# Fitting an antibody to a TRASH domain

Burying a charged side chain or an exposed backbone group strips it of water, a cost the binder must repay with polar partners. This site, on a TRASH domain-containing protein from a marine sediment metagenome, presents both: an acidic, cysteine-bearing loop and a strand edge, beside a helix of mixed polarity.

The target sequence is: MMPLPPNTVEVKPENKCDVCGEKNARYYNITYYIHVCGMKCFEEFIVGYNREIEEISRKLLKPDETDAVRKEKDDL

The starting antibody Fv is: VH: QVQLKQSDAELVKPGASVKISCKASGYGQYVLLRHWVKQKPEQGLDWIGYINPYSGNTKYNEKFKDKVTLTADKSSSTASMHLNSLTSEDSAVYFCKRKQGNREYWGQGTTLTVSS VL: DILMTQSHKFMSTSVGDRVSITCKASQDVGSFLAWYQQKPGRSPKVLIYSATKRQTGVPDRFTGSGSGTDFTLTISNVQSEDLTDYFCQQDDSAPYTFGVGTKLELK

Structure prediction before any mutation:
Amino acid sequence: MMPLPPNTVEVKPENKCDVCGEKNARYYNITYYIHVCGMKCFEEFIVGYNREIEEISRKLLKPDETDAVRKEKDDL
Amino acid sequence: QVQLKQSDAELVKPGASVKISCKASGYGQYVLLRHWVKQKPEQGLDWIGYINPYSGNTKYNEKFKDKVTLTADKSSSTASMHLNSLTSEDSAVYFCKRKQGNREYWGQGTTLTVSS
Amino acid sequence: DILMTQSHKFMSTSVGDRVSITCKASQDVGSFLAWYQQKPGRSPKVLIYSATKRQTGVPDRFTGSGSGTDFTLTISNVQSEDLTDYFCQQDDSAPYTFGVGTKLELK
């Protein structure tokens, strides 16, 4: 079988998956503090997480979009 | 740290529609489920449903499926709950919540008052 | 839907006492049970997750026990700030239903 991602441990099924919300979590990833039911949900999280970081970076580098980003941060 | 900030209290008339928003801060926020909960005065809490803000996948409590529509905007890290055809039975405090690992993060709540 | 029953809507206690709040599920929910504290005008705060596990920052006077259908939140050495509302919630199967709550008040 494929090896687990770094900082990933097997856990008792005592929590729902943080990503899909439907299946019992079988793994906990220490790096991201998430419970996942399997590697499909973990991979979905990683893709979305990297996408979020990428979008934040692009918005901060584009002058025309800085006002929108600043307003969003001020609302937080 | 993760914070969930909800939109301000709303006073609306019966028959109208309203949008209640829930904006997240921190990293990895729009790939984890955003849950919604209703609390009427002197009553317990009702789970409304969730949305995965990244995929758009939703699940609704059957009792709310014709009342509520859940949406998300990745660019603003904001999940929204749309309530239609408002009646006095919709007057309540609405919370958004997010689970990450063993932790839960709750918004401050948004009070909706539907008054004739 | 799984009905969550908290048999006592109100419970009276004194500071320093031990009190136990019960929650019963209409079906086996395993360990998928959380306990919440809610103060007036505030959002719920999770005290216990997975039936028995204390959330970070929650005082050790709060103890969760049980599995399956019968669950108990025990508060030892009750403090004045503990005199508020407590809810259970199952997250085994949707809809993720709550108990109606138990208000802990001064005797």
């Amino acid at each position: 079988m494929m090896p687990l991602p770094p900082n990933t441990v097997e856990v008792k099924p005592e929590n729902k998956c943080d990503v899909c919300g439907e299946k019992n979590a079988r793994y906990y990833n220490i790096t991201y503090y998430i419970h996942v039911c399997g590697m499909k949900c973990f991979e979905e999280f990683i893709v979305g997480y990297n996408r979020e970081i990428e979008e934040i970076s692009r918005k901060l580098l584009k002058p025309d979009e800085t006002d929108a980003v600043r307003k969003e941060k001020d609302d937080l | 740290q993760v914070q969930l900030k909800q939109s301000d209290a709303e006073l609306v008339k019966p028959g109208a529609s309203v949008k209640i928003s829930c904006k997240a801060s921190g990293y990895g926020q729009y790939v984890l489920l955003r849950h919604w909960v209703k609390q009427k005065p002197e009553q317990g809490l009702d789970w409304i449903g969730y949305i995965n803000p990244y995929s758009g996948n939703t699940k609704y409590n059957e009792k709310f499926k014709d009342k509520v529509t859940l949406t998300a905007d990745k660019s603003s890290s904001t999940a929204s709950m749309h309530l239609n055809s408002l009646t006095s039975e919709d007057s309540a405090v609405y919370f958004c919540k997010r689970k990450q690992g063993n932790r839960e993060y709750w918004g401050q709540g948004t009070t909706l008052t539907v008054s004739s | 839907d799984i009905l969550m029953t908290q048999s006592h809507k109100f419970m009276s206690t004194s500071v320093g006492d031990r009190v136990s709040i019960t929650c019963k599920a209409s079906q086996d929910v395993g360990s998928f049970l959380a306990w919440y504290q809610q103060k007036p005008g505030r959002s719920p705060k999770v005290l216990i997750y997975s039936a028995t596990k204390r959330q970070t920052g929650v005082p050790d006077r709060f103890t969760g026990s049980g599995s399956g259908t019968d669950f108990t939140l025990t508060i030892s050495n009750v403090q004045s700030e503990d005199l508020t509302d407590y809810f259970c919630q199952q997250d085994d199967s949707a809809p993720y239903t709550f108990g109606v709550g138990t208000k802990l008040e001064l005797k």

Numbering runs sequentially along each chain, and antibody residues are labelled heavy or light. All structures and effects of sequence changes are computed, not measured. Each mutant is built on, and compared with, the current lead.

## The strand edge and the Glu14 loop

Should heavy leucine 33 to isoleucine, heavy glycine 101 to histidine and light serine 50 to lysine be adopted, the target is predicted to be held far more weakly. No reliable pose emerges. Heavy Leu33 rests on target Val19, and light Ser50 hydrogen-bonds to the backbone of target Glu14. Heavy Gly101 bonds through its backbone to target Asp18, Tyr33 and His35, a close approach that histidine may obstruct.

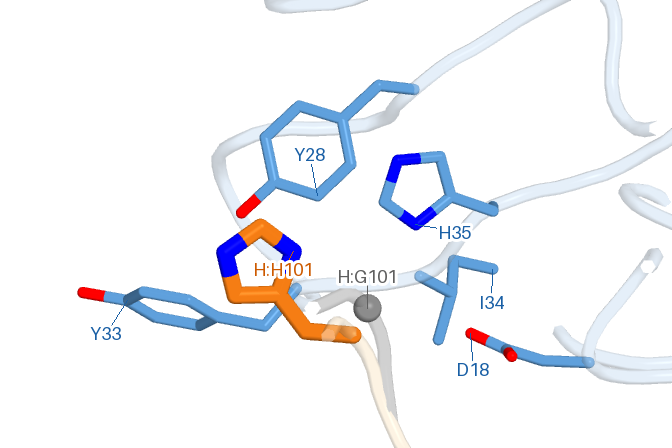
Heavy glycine 101 to histidine near target Asp18, Tyr33 and His35, with old side chains gray, new ones orange and target residues blue. Dashes in these pictures mark polar contacts in a single prediction; a bond that most other predictions lack is treated as absent in the text.

When light lysine 53 to arginine and light aspartate 91 to tyrosine are introduced, predicted binding declines sharply. The model cannot place this mutant. Arginine keeps the charge that pairs light Lys53 with target Glu14, so suspicion falls on the bulky tyrosine, where light Asp91 only grazes target Lys16.

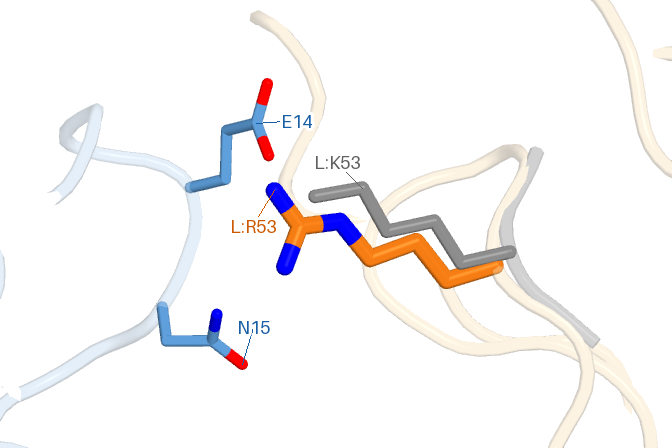
Light lysine 53 to arginine, overlaid on the earlier pose near target Glu14 and Asn15.

Heavy leucine 32 to tyrosine, heavy tyrosine 54 to serine and light aspartate 92 to alanine are together predicted to reduce affinity. Heavy Tyr32 keeps target Phe45 and reaches the strand, but loses packing on target Asp18. Heavy Ser54 scarcely covers target Gly48, and three hydrogen bonds disappear elsewhere. Light Ala92 retains its bond to target Lys16, which needs only backbone.

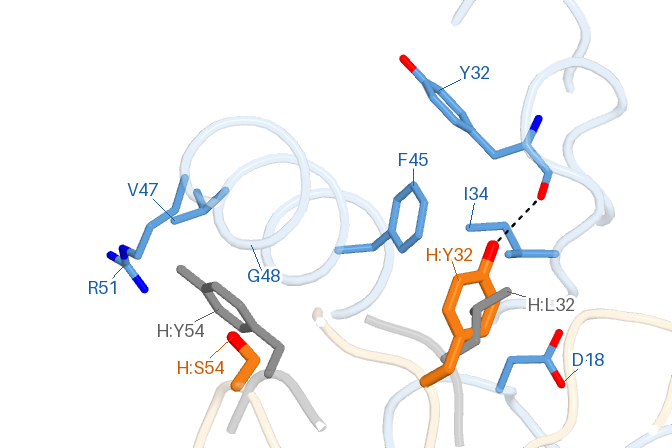
Heavy leucine 32 to tyrosine and tyrosine 54 to serine near target Tyr32, Ile34, Phe45 and Gly48.

## The helix face and the cysteine loop

Swapping heavy tyrosine 30 to lysine, leucine 33 to arginine and tyrosine 54 to threonine renders the modelled binder far less sticky. With no dependable pose, the cause is uncertain. The original residues pack against target Glu52, Val19 and Gly48 respectively, and polar replacements may cover these surfaces poorly.

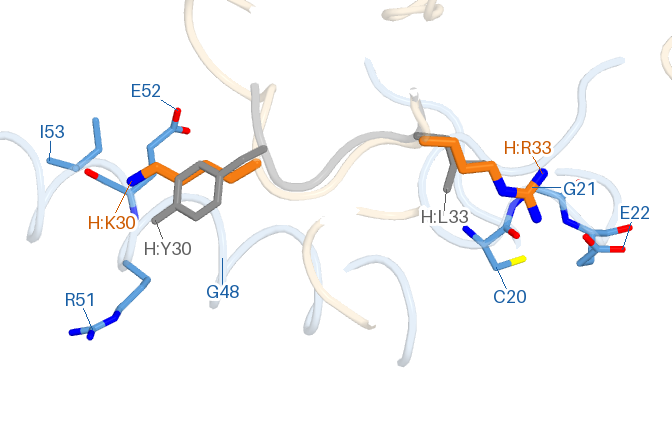
Heavy leucine 33 to arginine and tyrosine 30 to lysine, overlaid on the earlier pose near target Cys20, Glu22 and Glu52.

It seems that heavy glycine 26 to valine, heavy tyrosine 27 to lysine and light serine 50 to arginine are strongly unfavorable to predicted binding. Again the pose is unresolved. Heavy Tyr27 lies on target Tyr49 and Ile53, a hydrophobic patch that probably suits a ring better than a charge.

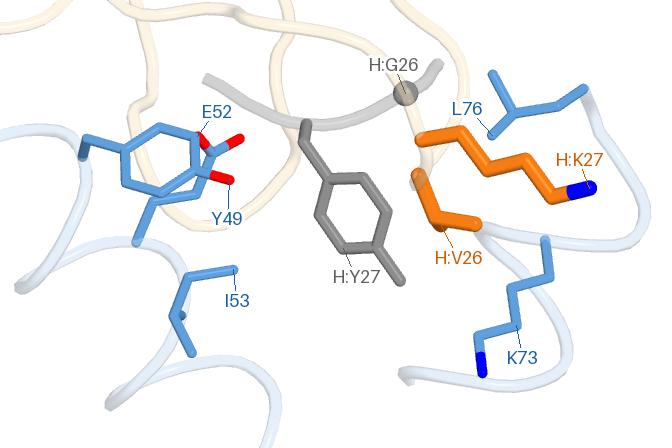
Heavy tyrosine 27 to lysine and glycine 26 to valine, overlaid on the earlier pose near target Tyr49, Glu52 and Ile53.

As a result of heavy tyrosine 50 to tryptophan, heavy asparagine 52 to glutamine and light lysine 53 to arginine, predicted affinity increases. Heavy Gln52, one carbon longer, trades the backbone of target Val19 for a hydrogen bond to target Glu44. Heavy Trp50 gives up bonds to target Cys20 and Glu22, and light Arg53 has no stable partner here. The new bond may help, but contacts alone hardly explain the gain. All three swaps enter the current lead.

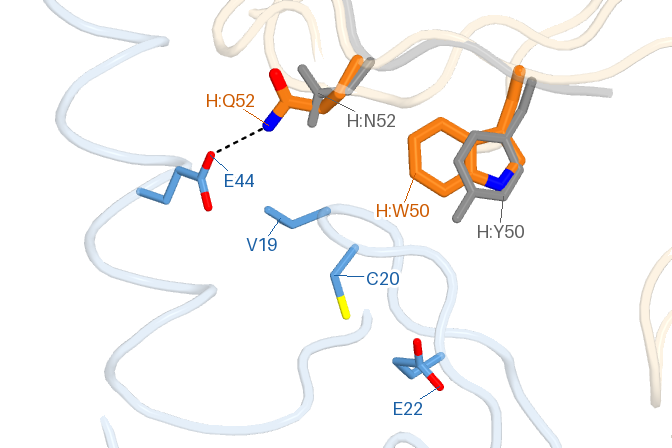
Heavy asparagine 52 to glutamine and tyrosine 50 to tryptophan near target Val19, Cys20, Glu22 and Glu44.

With heavy glycine 101 to methionine and light aspartate 91 to glutamate, the target should be held far more weakly, by prediction. No credible complex forms. Both swaps enlarge residues that bond through their backbones, heavy 101 to target Asp18 and Tyr33, and light 91 now to target Lys16. Crowding is plausible at either.

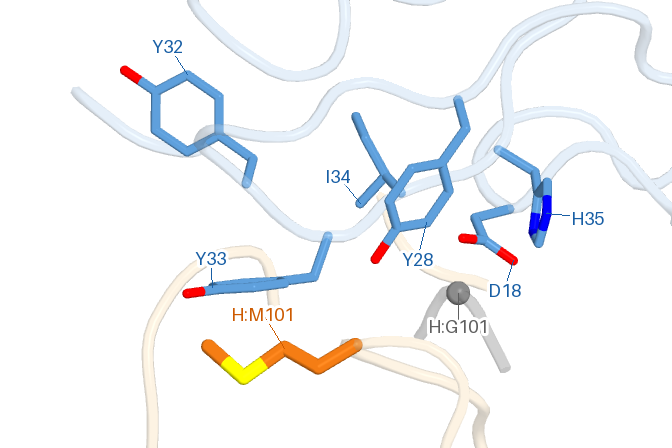
Heavy glycine 101 to methionine, overlaid on the earlier pose near target Asp18, Tyr33 and His35.

When heavy glutamine 29 to asparagine and light serine 31 to histidine enter the current lead, modelled binding improves. Heavy Asn29 keeps the backbone bond to target Glu52, while light His31 packs against target Glu14, which serine only brushes. That added surface is a possible source of the gain. Both swaps are kept.

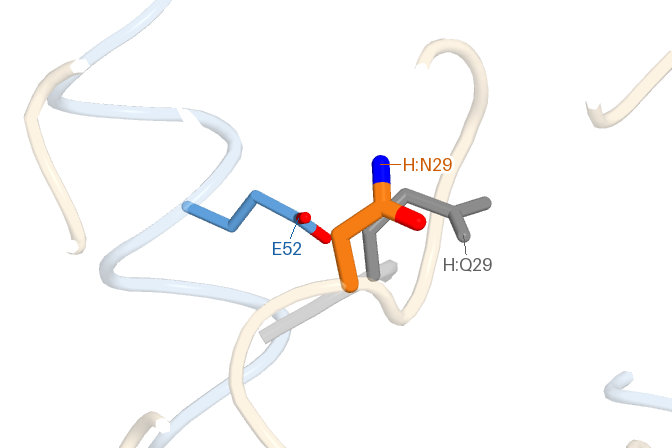
Heavy glutamine 29 to asparagine beside target Glu52.

For heavy glycine 28 to isoleucine, heavy leucine 33 to phenylalanine and light tyrosine 49 to phenylalanine, the prediction is a large loss of affinity. The pose is uncertain. Heavy Gly28 bonds through its backbone to target Glu52, and heavy Leu33 skims target Asp18 through Gly21, so added bulk could disturb either.

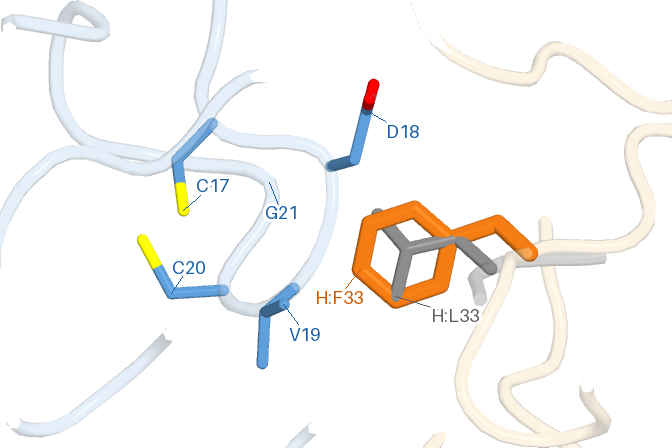
Heavy leucine 33 to phenylalanine beside target Cys17 through Gly21.

## Around Glu22 and Glu44

Heavy tryptophan 50 to tyrosine, heavy glycine 101 to serine and light histidine 31 to serine leave the modelled binder less sticky. Heavy Tyr50 regains its hydrogen bonds, but light Ser31 loses its packing on target Glu14. Heavy Ser101 exchanges the backbone pairing with target Tyr33 for a bond to target His35, and heavy Lys99 loses its salt bridge to target Asp18. Even a small side chain may shift this loop.

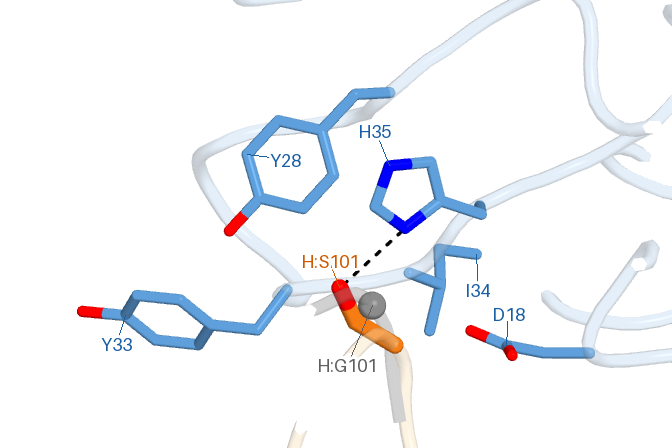
Heavy glycine 101 to serine near target Asp18, Tyr33 and His35.

Heavy tryptophan 50 to tyrosine with heavy lysine 59 to histidine appears unfavorable to predicted binding. Tyrosine again bonds to target Cys20 and Glu22, while histidine replaces a salt bridge to target Glu22 with a hydrogen bond. The lost charge may matter, or tryptophan's broad ring may be worth more than tyrosine's hydroxyl.

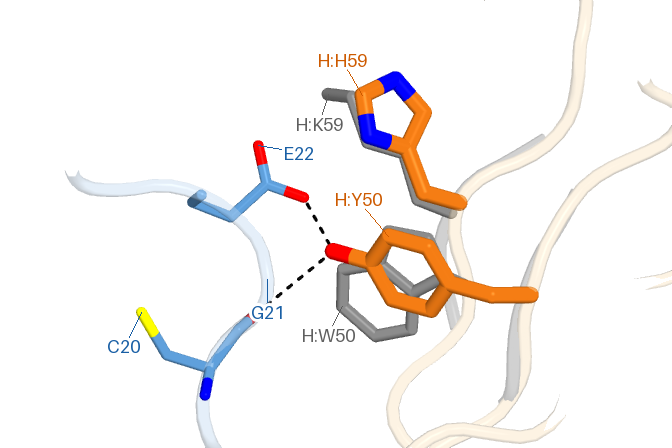
Heavy tryptophan 50 to tyrosine and lysine 59 to histidine near target Cys20, Gly21 and Glu22.

After heavy glycine 28 to serine, valine 31 to serine and tyrosine 54 to glycine, computed affinity decreases. Heavy Ser28 keeps its backbone bond. Heavy Ser31 leaves target Phe45 and Gly48 for Glu44, and heavy Gly54 abandons the helix. Having no side chain, target Gly48 leaves a hollow that these smaller residues probably cannot fill.

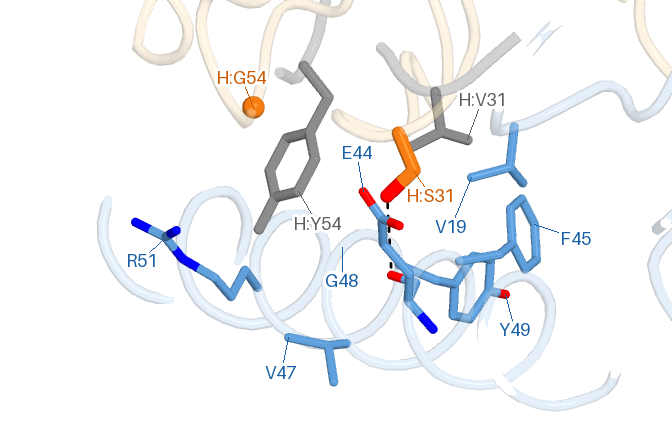
Heavy valine 31 to serine and tyrosine 54 to glycine near target Glu44, Phe45 and Gly48.

Should heavy leucine 33 to histidine, glutamine 100 to serine and glycine 101 to methionine be adopted, a far weaker hold is predicted. No trustworthy pose results. Heavy Gln100 bonds to the backbone of target Tyr32, so both it and heavy Gly101 are strand contacts put at risk.

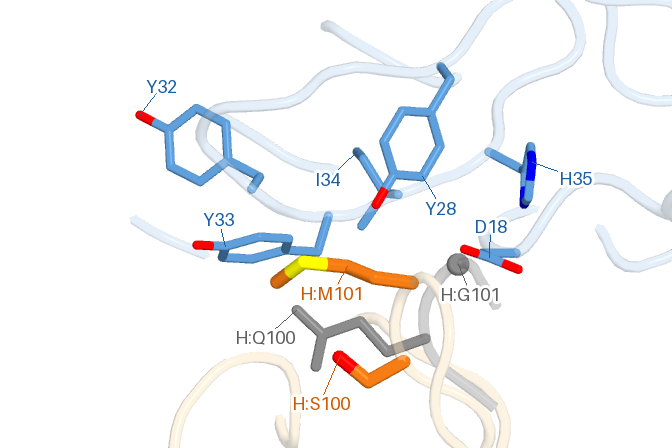
Heavy glycine 101 to methionine and glutamine 100 to serine, overlaid on the earlier pose near target Tyr32 through His35.

When heavy glutamine 52 to valine, heavy tyrosine 54 to asparagine and light aspartate 92 to glutamate are introduced, predicted binding falls steeply. Valine cannot hydrogen-bond to target Glu44, and asparagine loses the helix packing. Light Glu92 keeps its backbone bond, but heavy Lys74 now sits near target Arg51, a potentially repulsive pairing.

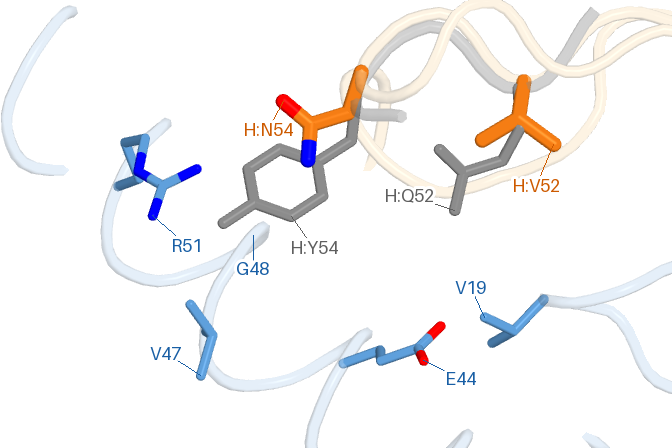
Heavy tyrosine 54 to asparagine and glutamine 52 to valine near target Val19, Glu44 and Gly48.

Reverting heavy asparagine 29 to glutamine, heavy glutamine 52 to asparagine and light arginine 53 to lysine is predicted to reduce affinity. Heavy Gln29 still bonds to target Glu52, but heavy Asn52 retreats from target Glu44 to Val19. Light Lys53 loses the salt bridge that arginine makes with target Glu14 in the current lead. Reach toward these carboxylates may be the common factor.

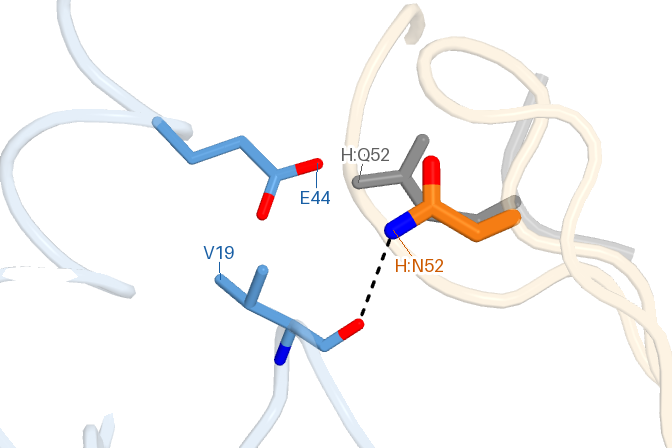
Heavy glutamine 52 to asparagine near target Val19 and Glu44.

## Packing along the loop and helix

Heavy leucine 33 to isoleucine and light tyrosine 49 to arginine make the modelled binder about as sticky as before. Isoleucine packs on target Val19 and Gly21 and pairs backbones with target Asp18, while arginine finds no lasting partner. Isoleucine thus looks tolerable, pointing to its companions in the first mutant. The current lead stays unchanged.

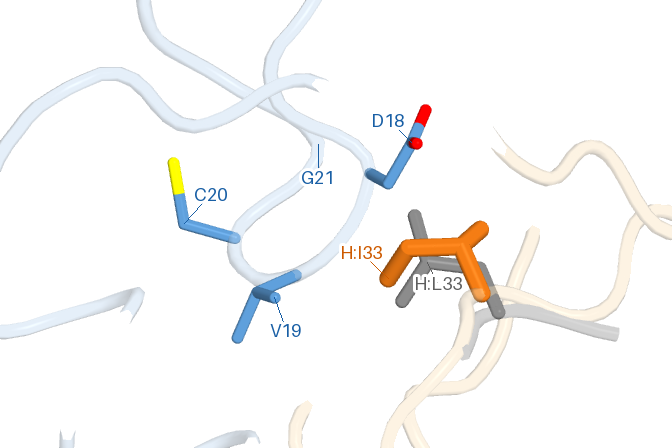
Heavy leucine 33 to isoleucine beside target Asp18 through Gly21.

It seems that heavy glycine 28 to methionine, heavy glutamine 100 to asparagine and light phenylalanine 32 to asparagine are very unfavorable to predicted binding. Methionine adds packing on target Tyr32, Phe45 and Tyr49. However, heavy Asn100 loses the strand hydrogen bond, and light Asn32 forfeits the ring's contacts with target Glu14 through Lys16 and Asn24. These losses probably dominate.

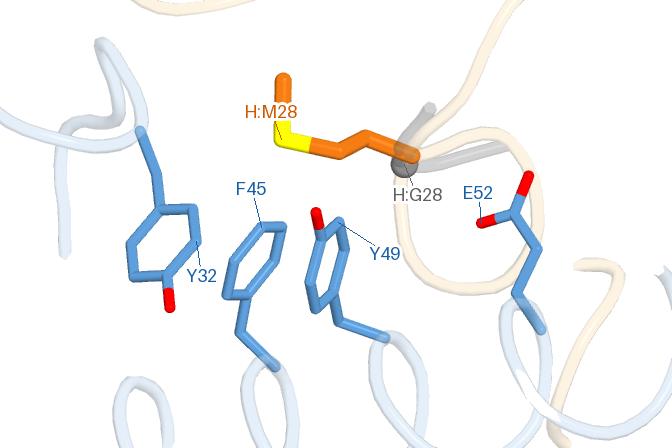
Heavy glycine 28 to methionine near target Tyr32, Phe45, Tyr49 and Glu52.

As a result of heavy tyrosine 54 to methionine, heavy arginine 103 to isoleucine and light aspartate 92 to tyrosine, predicted affinity increases. Methionine preserves packing on target Glu44 and Gly48, unlike the smaller replacements. Heavy 103 makes no stable target contact either way, and light Tyr92 keeps the backbone bond. Heavy Tyr27 and light Ser50 gain packing, but no single swap can be credited. All three are kept.

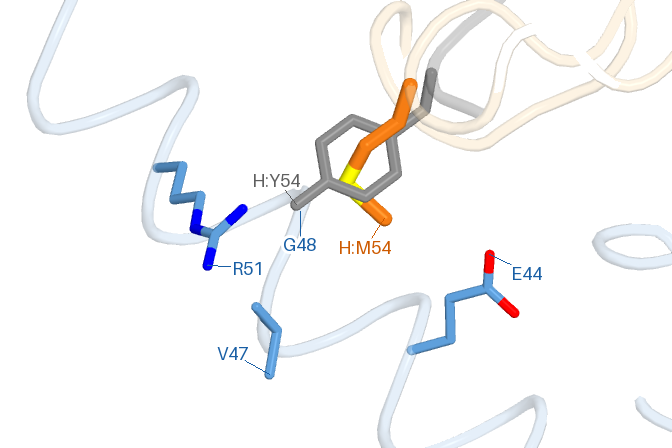
Heavy tyrosine 54 to methionine near target Glu44, Val47, Gly48 and Arg51.

## What the target asks of a binder

This mutant is the best overall, with a confidently modelled interface and far stronger predicted binding than the start.

Its sequence is: VH: QVQLKQSDAELVKPGASVKISCKASGYGNYVLLRHWVKQKPEQGLDWIGWIQPMSGNTKYNEKFKDKVTLTADKSSSTASMHLNSLTSEDSAVYFCKRKQGNIEYWGQGTTLTVSS VL: DILMTQSHKFMSTSVGDRVSITCKASQDVGHFLAWYQQKPGRSPKVLIYSATRRQTGVPDRFTGSGSGTDFTLTISNVQSEDLTDYFCQQDYSAPYTFGVGTKLELK

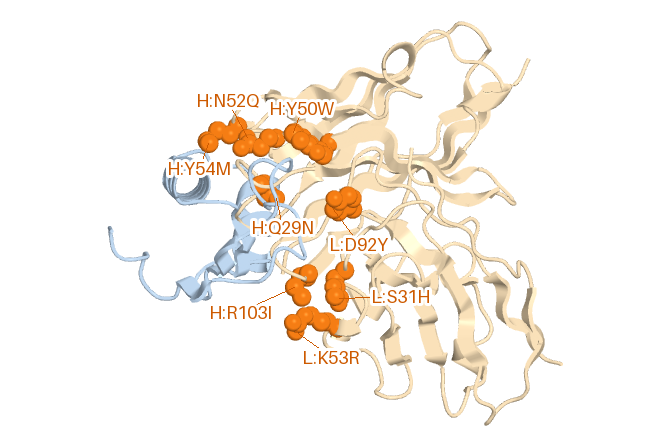
The final complex, with the target pale blue, the binder pale orange and side chains that differ from the start as orange spheres.

Since every mutant combines swaps, individual preferences remain inferences. At the target's strand edge, the predictions favor heavy Gly101 for close backbone pairing, with heavy Gln100 beside it. On the helix, they favor hydrophobic cover from heavy Tyr27, Val31, Leu32 and Met54, with the backbone of heavy 28 and 29 meeting target Glu52.

The other target carboxylates suit long hydrogen-bond donors: heavy Lys99 for Asp18, heavy Lys59 for Glu22, heavy Gln52 for Glu44 and light Arg53 for Glu14. The target's loop suits rings at heavy Trp50, light His31 and light Phe32, and leucine or isoleucine at heavy 33.

The predictions argue against any side chain at heavy 101, small residues at heavy 54, aromatic or charged ones at heavy 33, enlarging light 91, and positive charge at light 50.